Designing an antibody Fv against a Streptomyces acyl carrier protein

Target, acyl carrier protein from Streptomyces: MSARATQSLIDVYREITHLAADADVDLDAPLSDTLHWDSVSQIELIVNAEELYGVRLGEADIRDCRTLGDFIASVERRADAG

Starting Fv, with heavy (HC) and light (LC) chains each numbered sequentially: VH: QVQLVQSGAEVKKPGSSVKVSCKASGGSFRNDVLSWVRQAPGQGLEWMGWIIQYYGATNYAQKFQGRVIITADESSNTAYMELNSLKSEDTAVYYCAKLVGLPRPGVRTDGPGDRDIWGQGTMVTVSS VL: DIVLTQTPLSLPVSLGDQASISCRSSQSLLRALGKTYLHWYLQKPGQSPKLLIYKVSNRYSGVPDRFSGSGSGTDFTLKISRVEAEDLGVYFCSQSYSFSTVTFGAGTKLELK

Co-folded model of the target and the binder:
């Protein structure tokens, strides 16, 4: 379940950052250095994560993350707690 | 449950600006995506942009980038759309609307998600 | 920019007719998660637009079941099984594929012959 949700979230990330569908995604790359990473794309990632993991997220949940890996780990922790 | 009530009709000269208000009643729109859409006489609908107060975010259609400013005042539950450098082709009815299918925090479990809510429209006439 | 092309632009009908309105997108509206944000609105004279169908085929609350939506990718259809007088007006398709833009079709006027 969570592995499939995580793969889907990475697919969304590729789409919103204009990467190829099969591009390698560096989960440790700083989000601050990511092209096409603006407030609109951040909102889109949050909304998709909420749906995929069945959790509630707020603006701080991505703002406090340095990397995509950090965000995924945070969302997974929230989903496991529920 | 939210109603959107807009300010009254305005007549403006070319080169001036207009600021249309959209007051929410029956609840806060802080977590909502609030859009502005206009319709010139006898024409179709044209999306201008949206604001999400929860994220402190705005987004504008490219056609209006640089001329439109969308803001909100939390204390009065009122959003504003300001259009600068008016031309006769800006003559239109301006709507504020909560459109479906846009990103927002939270997902309601008891319905289709977002409610479709439109203000009554504000006629802005730009003439010499 | 995603362009939505509606056909026909004018659709004369008699009450009780079936009606079919097409909306074609300049690019696929299918997102990575299999979702398609294509919607249909009706605007009656002197009124603001009202949502009929959201996300291709879902009827909005209070919309009669004579309205149905279908389609995928680039091609979408709104059907009315038996046109009633209250259905007359201008129909718009709308898309929100990219959260950075929303676009509308030019409209289809459903009117009496």
């Amino acid at each position: 379940m969570s592995a499939r949700a995580t793969q889907s979230l990475i697919d969304v990330y590729r789409e919103i950052t204009h990467l190829a569908a099969d591009a390698d995604v560096d989960l440790d790359a700083p989000l601050s250095d990511t092209l096409h990473w603006d407030s609109v794309s951040q909102i889109e990632l949050i909304v998709n994560a909420e749906e995929l993991y069945g959790v509630r997220l707020g603006e701080a949940d991505i703002r406090d993350c340095r990397t995509l890996g950090d965000f995924i780990a945070s969302v997974e922790r929230r989903a496991d707690a529920g | 449950q939210v109603q959107l009530v807009q300010s009254g009709a305005e007549v403006k000269k070319p080169g001036s600006s207009v600021k249309v208000s959209c007051k929410a009643s029956g609840g806060s729109f802080r977590n909502d995506v609030l859009s502005w859409v206009r319709q010139a006489p006898g024409q179709g609908l044209e999306w201008m942009g949206w604001i999400i107060q929860y994220y402190g975010a705005t987004n504008y259609a490219q056609k209006f980038q640089g001329r439109v400013i969308i803001t909100a005042d939390e204390s009065s539950n009122t959003a504003y759309m300001e259009l600068n450098s008016l031309k006769s082709e800006d003559t239109a009815v301006y709507y504020c609307a909560k459109l479906v299918g846009l990103p927002r925090p939270g997902v309601r479990t008891d319905g289709p998600g977002d409610r479709d809510i439109w203000g009554q429209g504000t006629m802005v006439t730009v003439s010499s | 920019d995603i362009v939505l092309t509606q056909t026909p632009l004018s659709l004369p009908v008699s009450l009780g007719d079936q009606a079919s309105i097409s909306c074609r997108s300049s690019q696929s509206l299918l997102r990575a998660l299999g979702k398609t944000y294509l919607h249909w609105y009706l605007q009656k004279p002197g009124q603001s637009p009202k949502l009929l169908i959201y996300k291709v085929s879902n009827r909005y609350s209070g919309v009669p079941d004579r309205f149905s939506g279908s389609g995928s990718g680039t091609d979408f259809t709104l059907k009315i099984s038996r046109v009633e007088a209250e259905d007359l007006g201008v129909y718009f398709c709308s898309q929100s594929y990219s959260f950075s833009t929303v676009t509308f079709g030019a409209g289809t006027k459903l009117e009496l012959k």

All structures and binding outcomes here come from computation, not from measurement.

1. HC W50Y with LC F99R is predicted to be neutral. The smaller tyrosine only grazes target V40, on which the tryptophan rests. LC R99 trades phenylalanine's packing on target E44 for a backbone hydrogen bond to it and a salt bridge with target D38, while HC D110 comes near the like-charged target E51. Gains and losses may cancel, and the starting design stays.

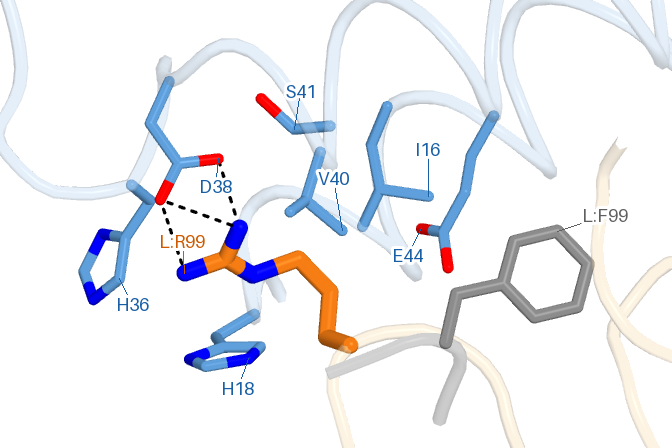
LC F99R near target D38, V40 and E44, with the old binder laid onto the new pose, the old side chain gray, the new one orange and target residues blue. Each close-up shows one of several predicted models, with close polar atoms joined by dashes; only those that persist from model to model count as bonds in the text.

2. With HC Y55F and LC F99R, predicted affinity is higher. Without the hydroxyl, the ring at HC 55 keeps target I43, I46 and E59 and adds G58, plausibly suiting this largely nonpolar patch. LC R99 leaves target E44 to pair with D38 and touch V40, while LC S100 gains hydrogen bonds to target E44. Both mutations enter the best design so far.

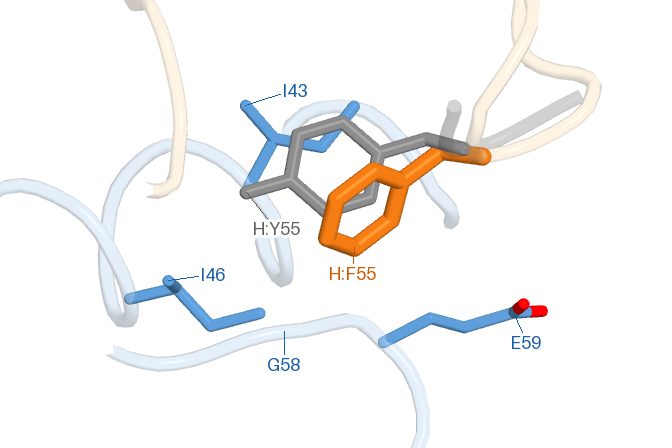
HC Y55F beside target I43, I46, G58 and E59.

3. HC Y54W and HC F55L bring a large predicted loss. The tryptophan extends its position's reach from target G58 to I46, E59 and I62, but the leucine retains only target I43. Extra bulk next door apparently cannot replace the ring at HC 55, and the pair is dropped.

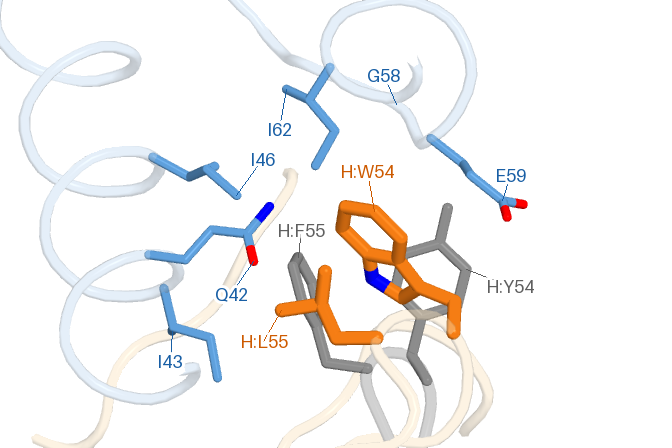
HC Y54W and HC F55L with target I43, I46, G58, E59 and I62.

4. LC A32G with LC K35P is expected to hurt badly. In the best design so far, the alanine lies against target D11, V12 and E15, and the lysine pairs with target E51. The variant cannot be placed reliably on the target, so its contacts are unknown. Losing the charge or changing the loop's backbone preferences could be responsible.

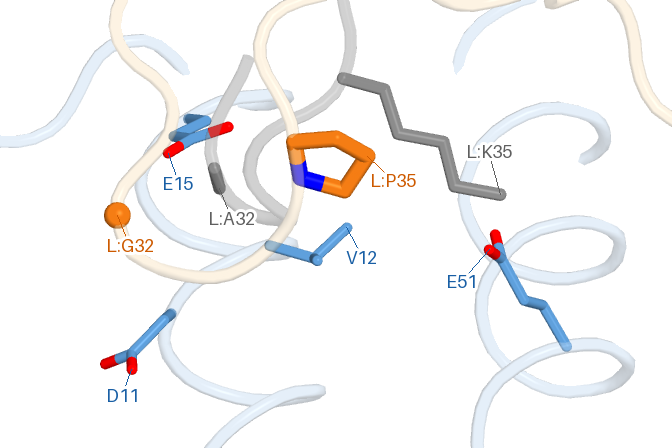
LC A32G and LC K35P with target D11, V12, E15 and E51.

5. HC F55V plus LC L33P is predicted to be strongly deleterious. Valine keeps only target E59 from the ring's patch, and proline holds target V12 and L52 but gives up S8 and N48. Both replacements seem too short to cover these surfaces.

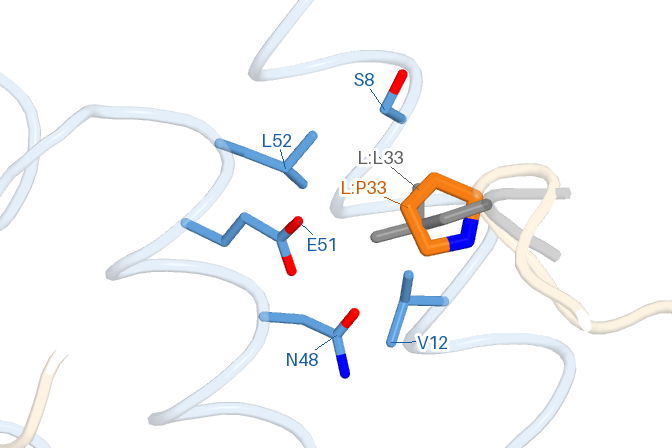
LC L33P among target S8, V12, N48 and L52.

6. Predicted affinity is much lower with HC P103L and HC D110N. The proline originally sits against target I43 and V47, and the aspartate lies near target E51. Removing that acid might ease repulsion, yet no dependable bound structure emerges. One possibility is that the original residues help shape the CDR-H3 loop.

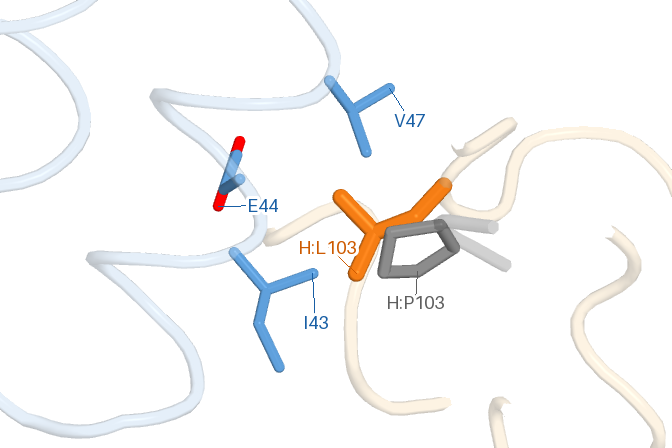
HC P103L near target I43, E44 and V47.

7. HC R104A with HC G106Y is predicted to be harmful. The arginine only brushes target V47 and E50, and alanine brushes V47 alone. Tyrosine keeps glycine's backbone hydrogen bond to target E50 and adds packing on R56, while LC L33 loses target N48. These contacts do not clearly explain the result.

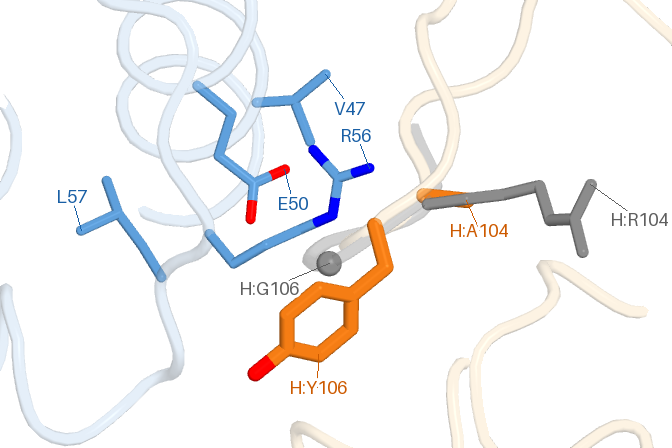
HC R104A and HC G106Y with target V47, E50, R56 and L57.

8. HC R104S and HC P105A give a large predicted loss. Serine stays as peripheral as arginine, but alanine abandons proline's packing on target I43 and V47 and merely skims E50. LC S100 also loses its hydrogen bonds to target E44. The proline ring may supply both nonpolar surface and loop rigidity.

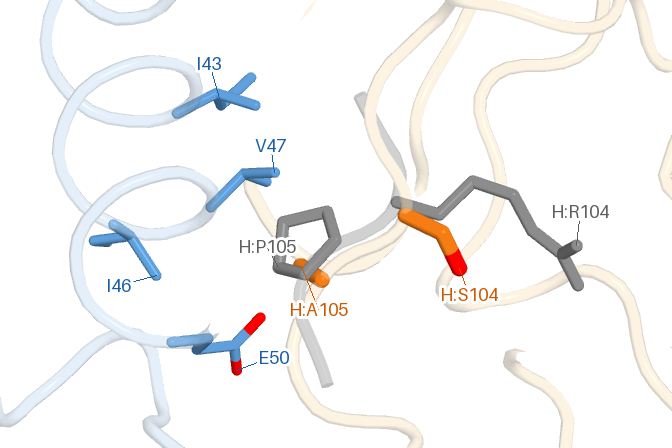
HC R104S and HC P105A with target I43, V47 and E50.

9. LC A32K together with LC R99Y is expected to hurt. Lysine keeps the backbone hydrogen bond and packing with target E15, but loses D11 and V12 and forms no salt bridge despite the nearby acids. Tyrosine exchanges arginine's hold on target D38 and V40 for packing on E44. At LC 32, fit may matter more than complementary charge.

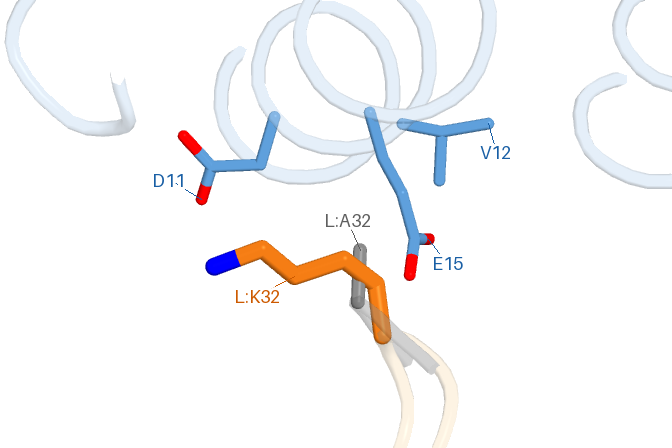
LC A32K beside target D11, V12 and E15.

10. Combining HC P105V and LC A32T is predicted to be very harmful. Valine loses proline's contacts with target I43 and V47 and finds no lasting replacement. Threonine preserves alanine's contacts and adds a hydrogen bond to target E15. This points toward the lost proline, although the variant does not separate the mutations.

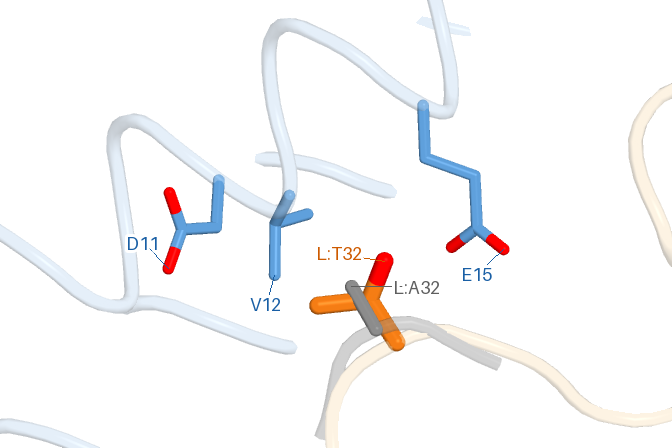
LC A32T beside target D11, V12 and E15.

11. LC A32D with LC K35R lowers predicted affinity sharply. Aspartate loses alanine's packing and backbone hydrogen bond and puts a negative charge beside target E15. Arginine maintains the salt bridge with target E51 and adds a hydrogen bond to N48, which presumably cannot offset the repulsion and lost fit.

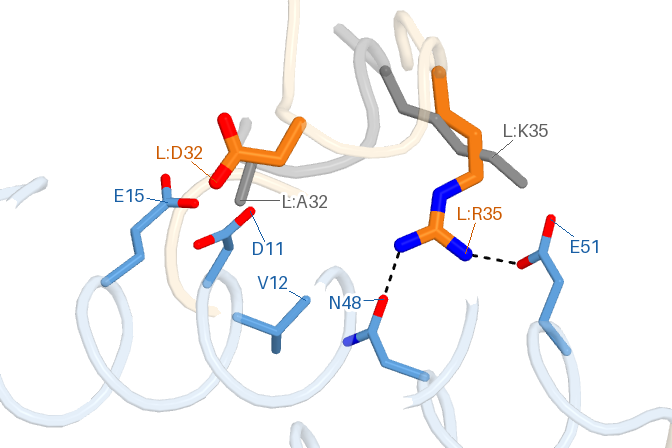
LC A32D and LC K35R with target D11, E15, N48 and E51.

12. HC P105V, now paired with LC T101Y, is predicted to be strongly deleterious. Valine makes only glancing contact with target V47 and E50, and neither residue at LC 101 engages the target steadily. HC F55 also loses target G58 and E59, and LC R99 its salt bridge, suggesting a disturbance that spreads across the interface.

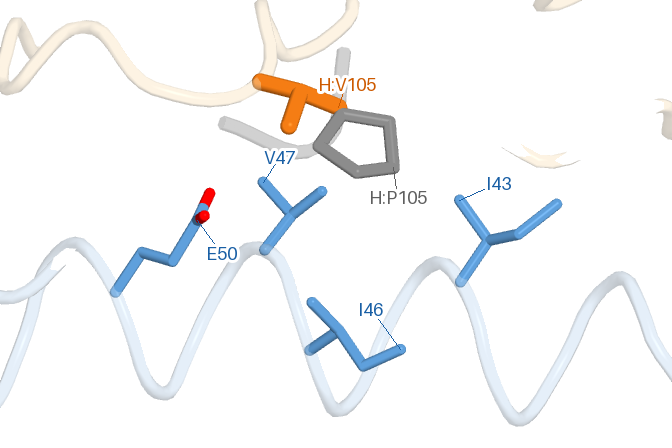
HC P105V near target I43, I46, V47 and E50.

13. HC P105D and HC G106I produce a large predicted loss. Neither new residue holds on to the target, so the proline's packing and the glycine's backbone hydrogen bond both vanish. HC R104 now pairs with target E50 but also approaches the like-charged target R56. An acid probably suits the nonpolar target I43 and V47 poorly, and a branched residue may distort the loop.

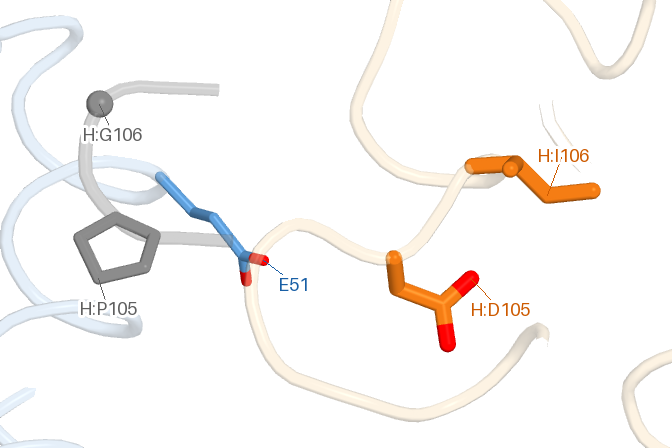
HC P105D and HC G106I with target E51, the old binder laid onto the new pose.

14. LC R31K with LC R99L is predicted to be beneficial. Lysine preserves the salt bridges to target E15 and E44 and adds packing on E15. Leucine gives up target D38 and V40 to lie against E44 and make a backbone hydrogen bond to it. Elsewhere, HC Y54 gains a hydrogen bond to the backbone of target L57. Closer fit around the glutamates may outweigh the lost salt bridge, and both mutations join the best design so far.

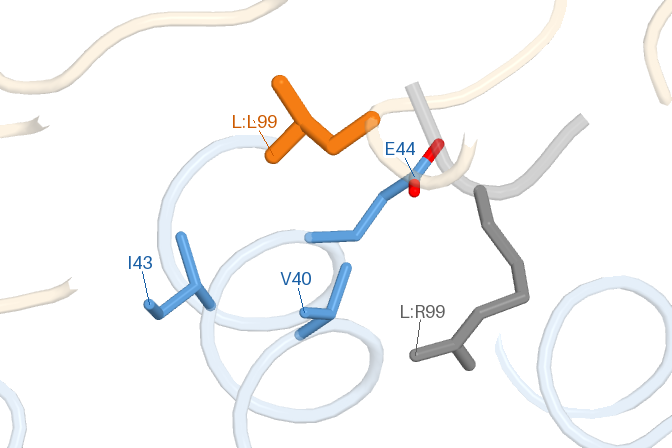
LC R99L near target V40, I43 and E44, the old binder laid onto the new pose.

15. With HC A57S and HC N59Q, predicted affinity is lower, so neither is kept. Serine grazes target I43 as alanine does, and glutamine retains asparagine's contact with target V40. The local contacts offer no explanation, though HC N31 and HC Y54 both let go of target R56.

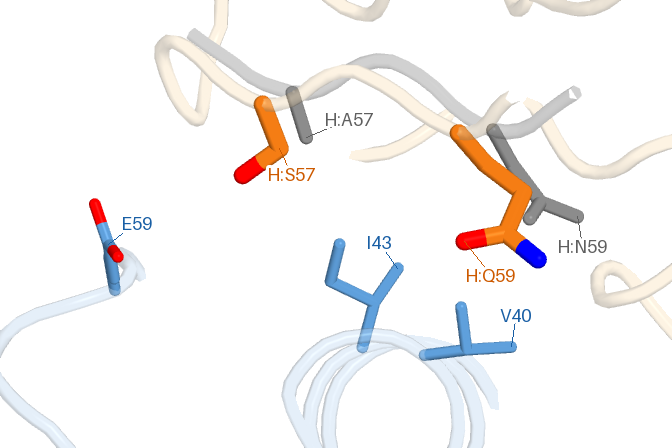
HC A57S and HC N59Q with target V40, I43 and E59.

16. HC V33F and LC L38F yield a predicted gain. HC F33 reaches target I43, where valine makes no steady contact, and LC L99 now touches that isoleucine too. LC 38 has no lasting target contact before or after. Fuller burial of target I43 is a plausible cause, though an indirect effect of LC F38 remains possible. Both are carried forward.

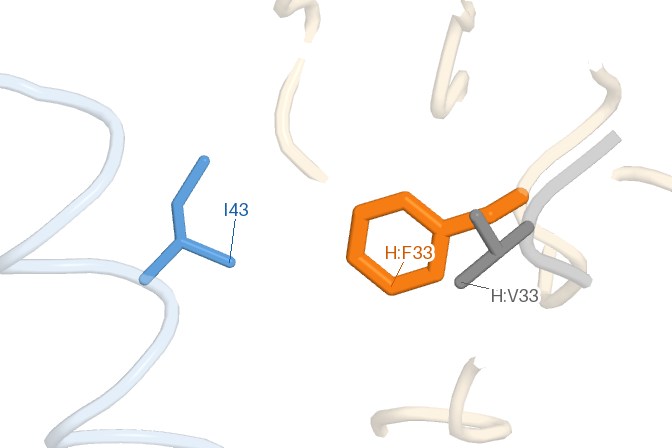
HC V33F beside target I43.

17. HC P105L with LC L99Y is expected to hurt, and the best design so far stands. Leucine adds target I43 to proline's contact with V47. Tyrosine packs against target E44 and V47 but loses I43 and the backbone hydrogen bond to E44. Those losses, or a less rigid CDR-H3, may outweigh the new packing.

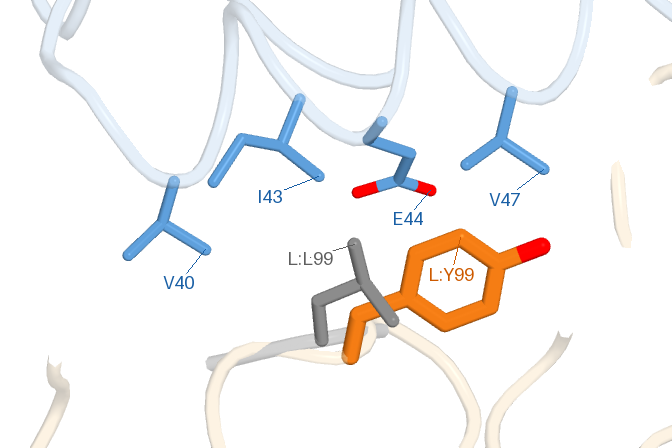
LC L99Y near target V40, I43, E44 and V47.

The overall best design is variant 16, with much higher predicted affinity than the start. It carries HC V33F, HC Y55F, LC R31K, LC L38F and LC F99L.

Final sequence: VH: QVQLVQSGAEVKKPGSSVKVSCKASGGSFRNDFLSWVRQAPGQGLEWMGWIIQYFGATNYAQKFQGRVIITADESSNTAYMELNSLKSEDTAVYYCAKLVGLPRPGVRTDGPGDRDIWGQGTMVTVSS VL: DIVLTQTPLSLPVSLGDQASISCRSSQSLLKALGKTYFHWYLQKPGQSPKLLIYKVSNRYSGVPDRFSGSGSGTDFTLKISRVEAEDLGVYFCSQSYSLSTVTFGAGTKLELK

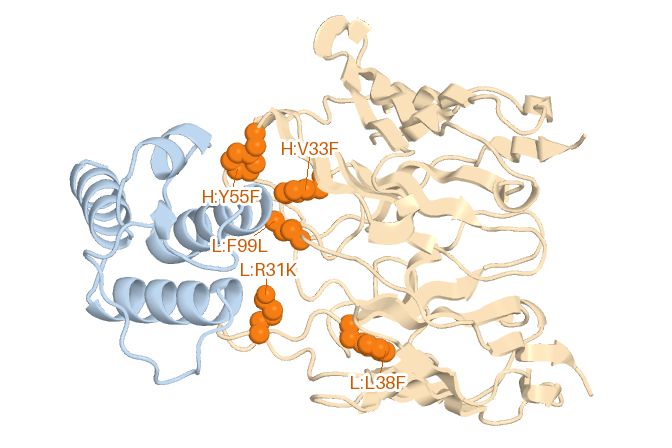
The whole final complex, with the target pale blue, the binder pale orange and side chains that differ from the start as orange spheres.

The predictions favor nonpolar cover over target V40, I43, I46 and V47. Phenylalanines at HC 33 and HC 55 meet target I43, prolines at HC 103 and HC 105 meet target V47, and HC W50 and HC N59 cover target V40. Beside this patch, the backbone of HC G106 hydrogen-bonds to target E50, and HC Y54 to the backbone of target L57.

Toward the target's acidic residues, the predictions favor positive charge and close fit: lysine at LC 31 for target E15 and E44, lysine at LC 35 for target E51, and a small alanine at LC 32 against target E15, which also hydrogen-bonds to LC Y97. Leucines suit LC 33, against target V12 and L52, and LC 99, against target I43 and E44.

Because the mutations come in pairs, preferences at single positions remain inferences. With that caution, the predictions argue against replacing the prolines or glycine at HC 103, 105 and 106, shrinking HC 55 to an aliphatic side chain, putting proline at LC 33 or LC 35, placing tyrosine at LC 99, or exchanging LC A32, particularly for an acid.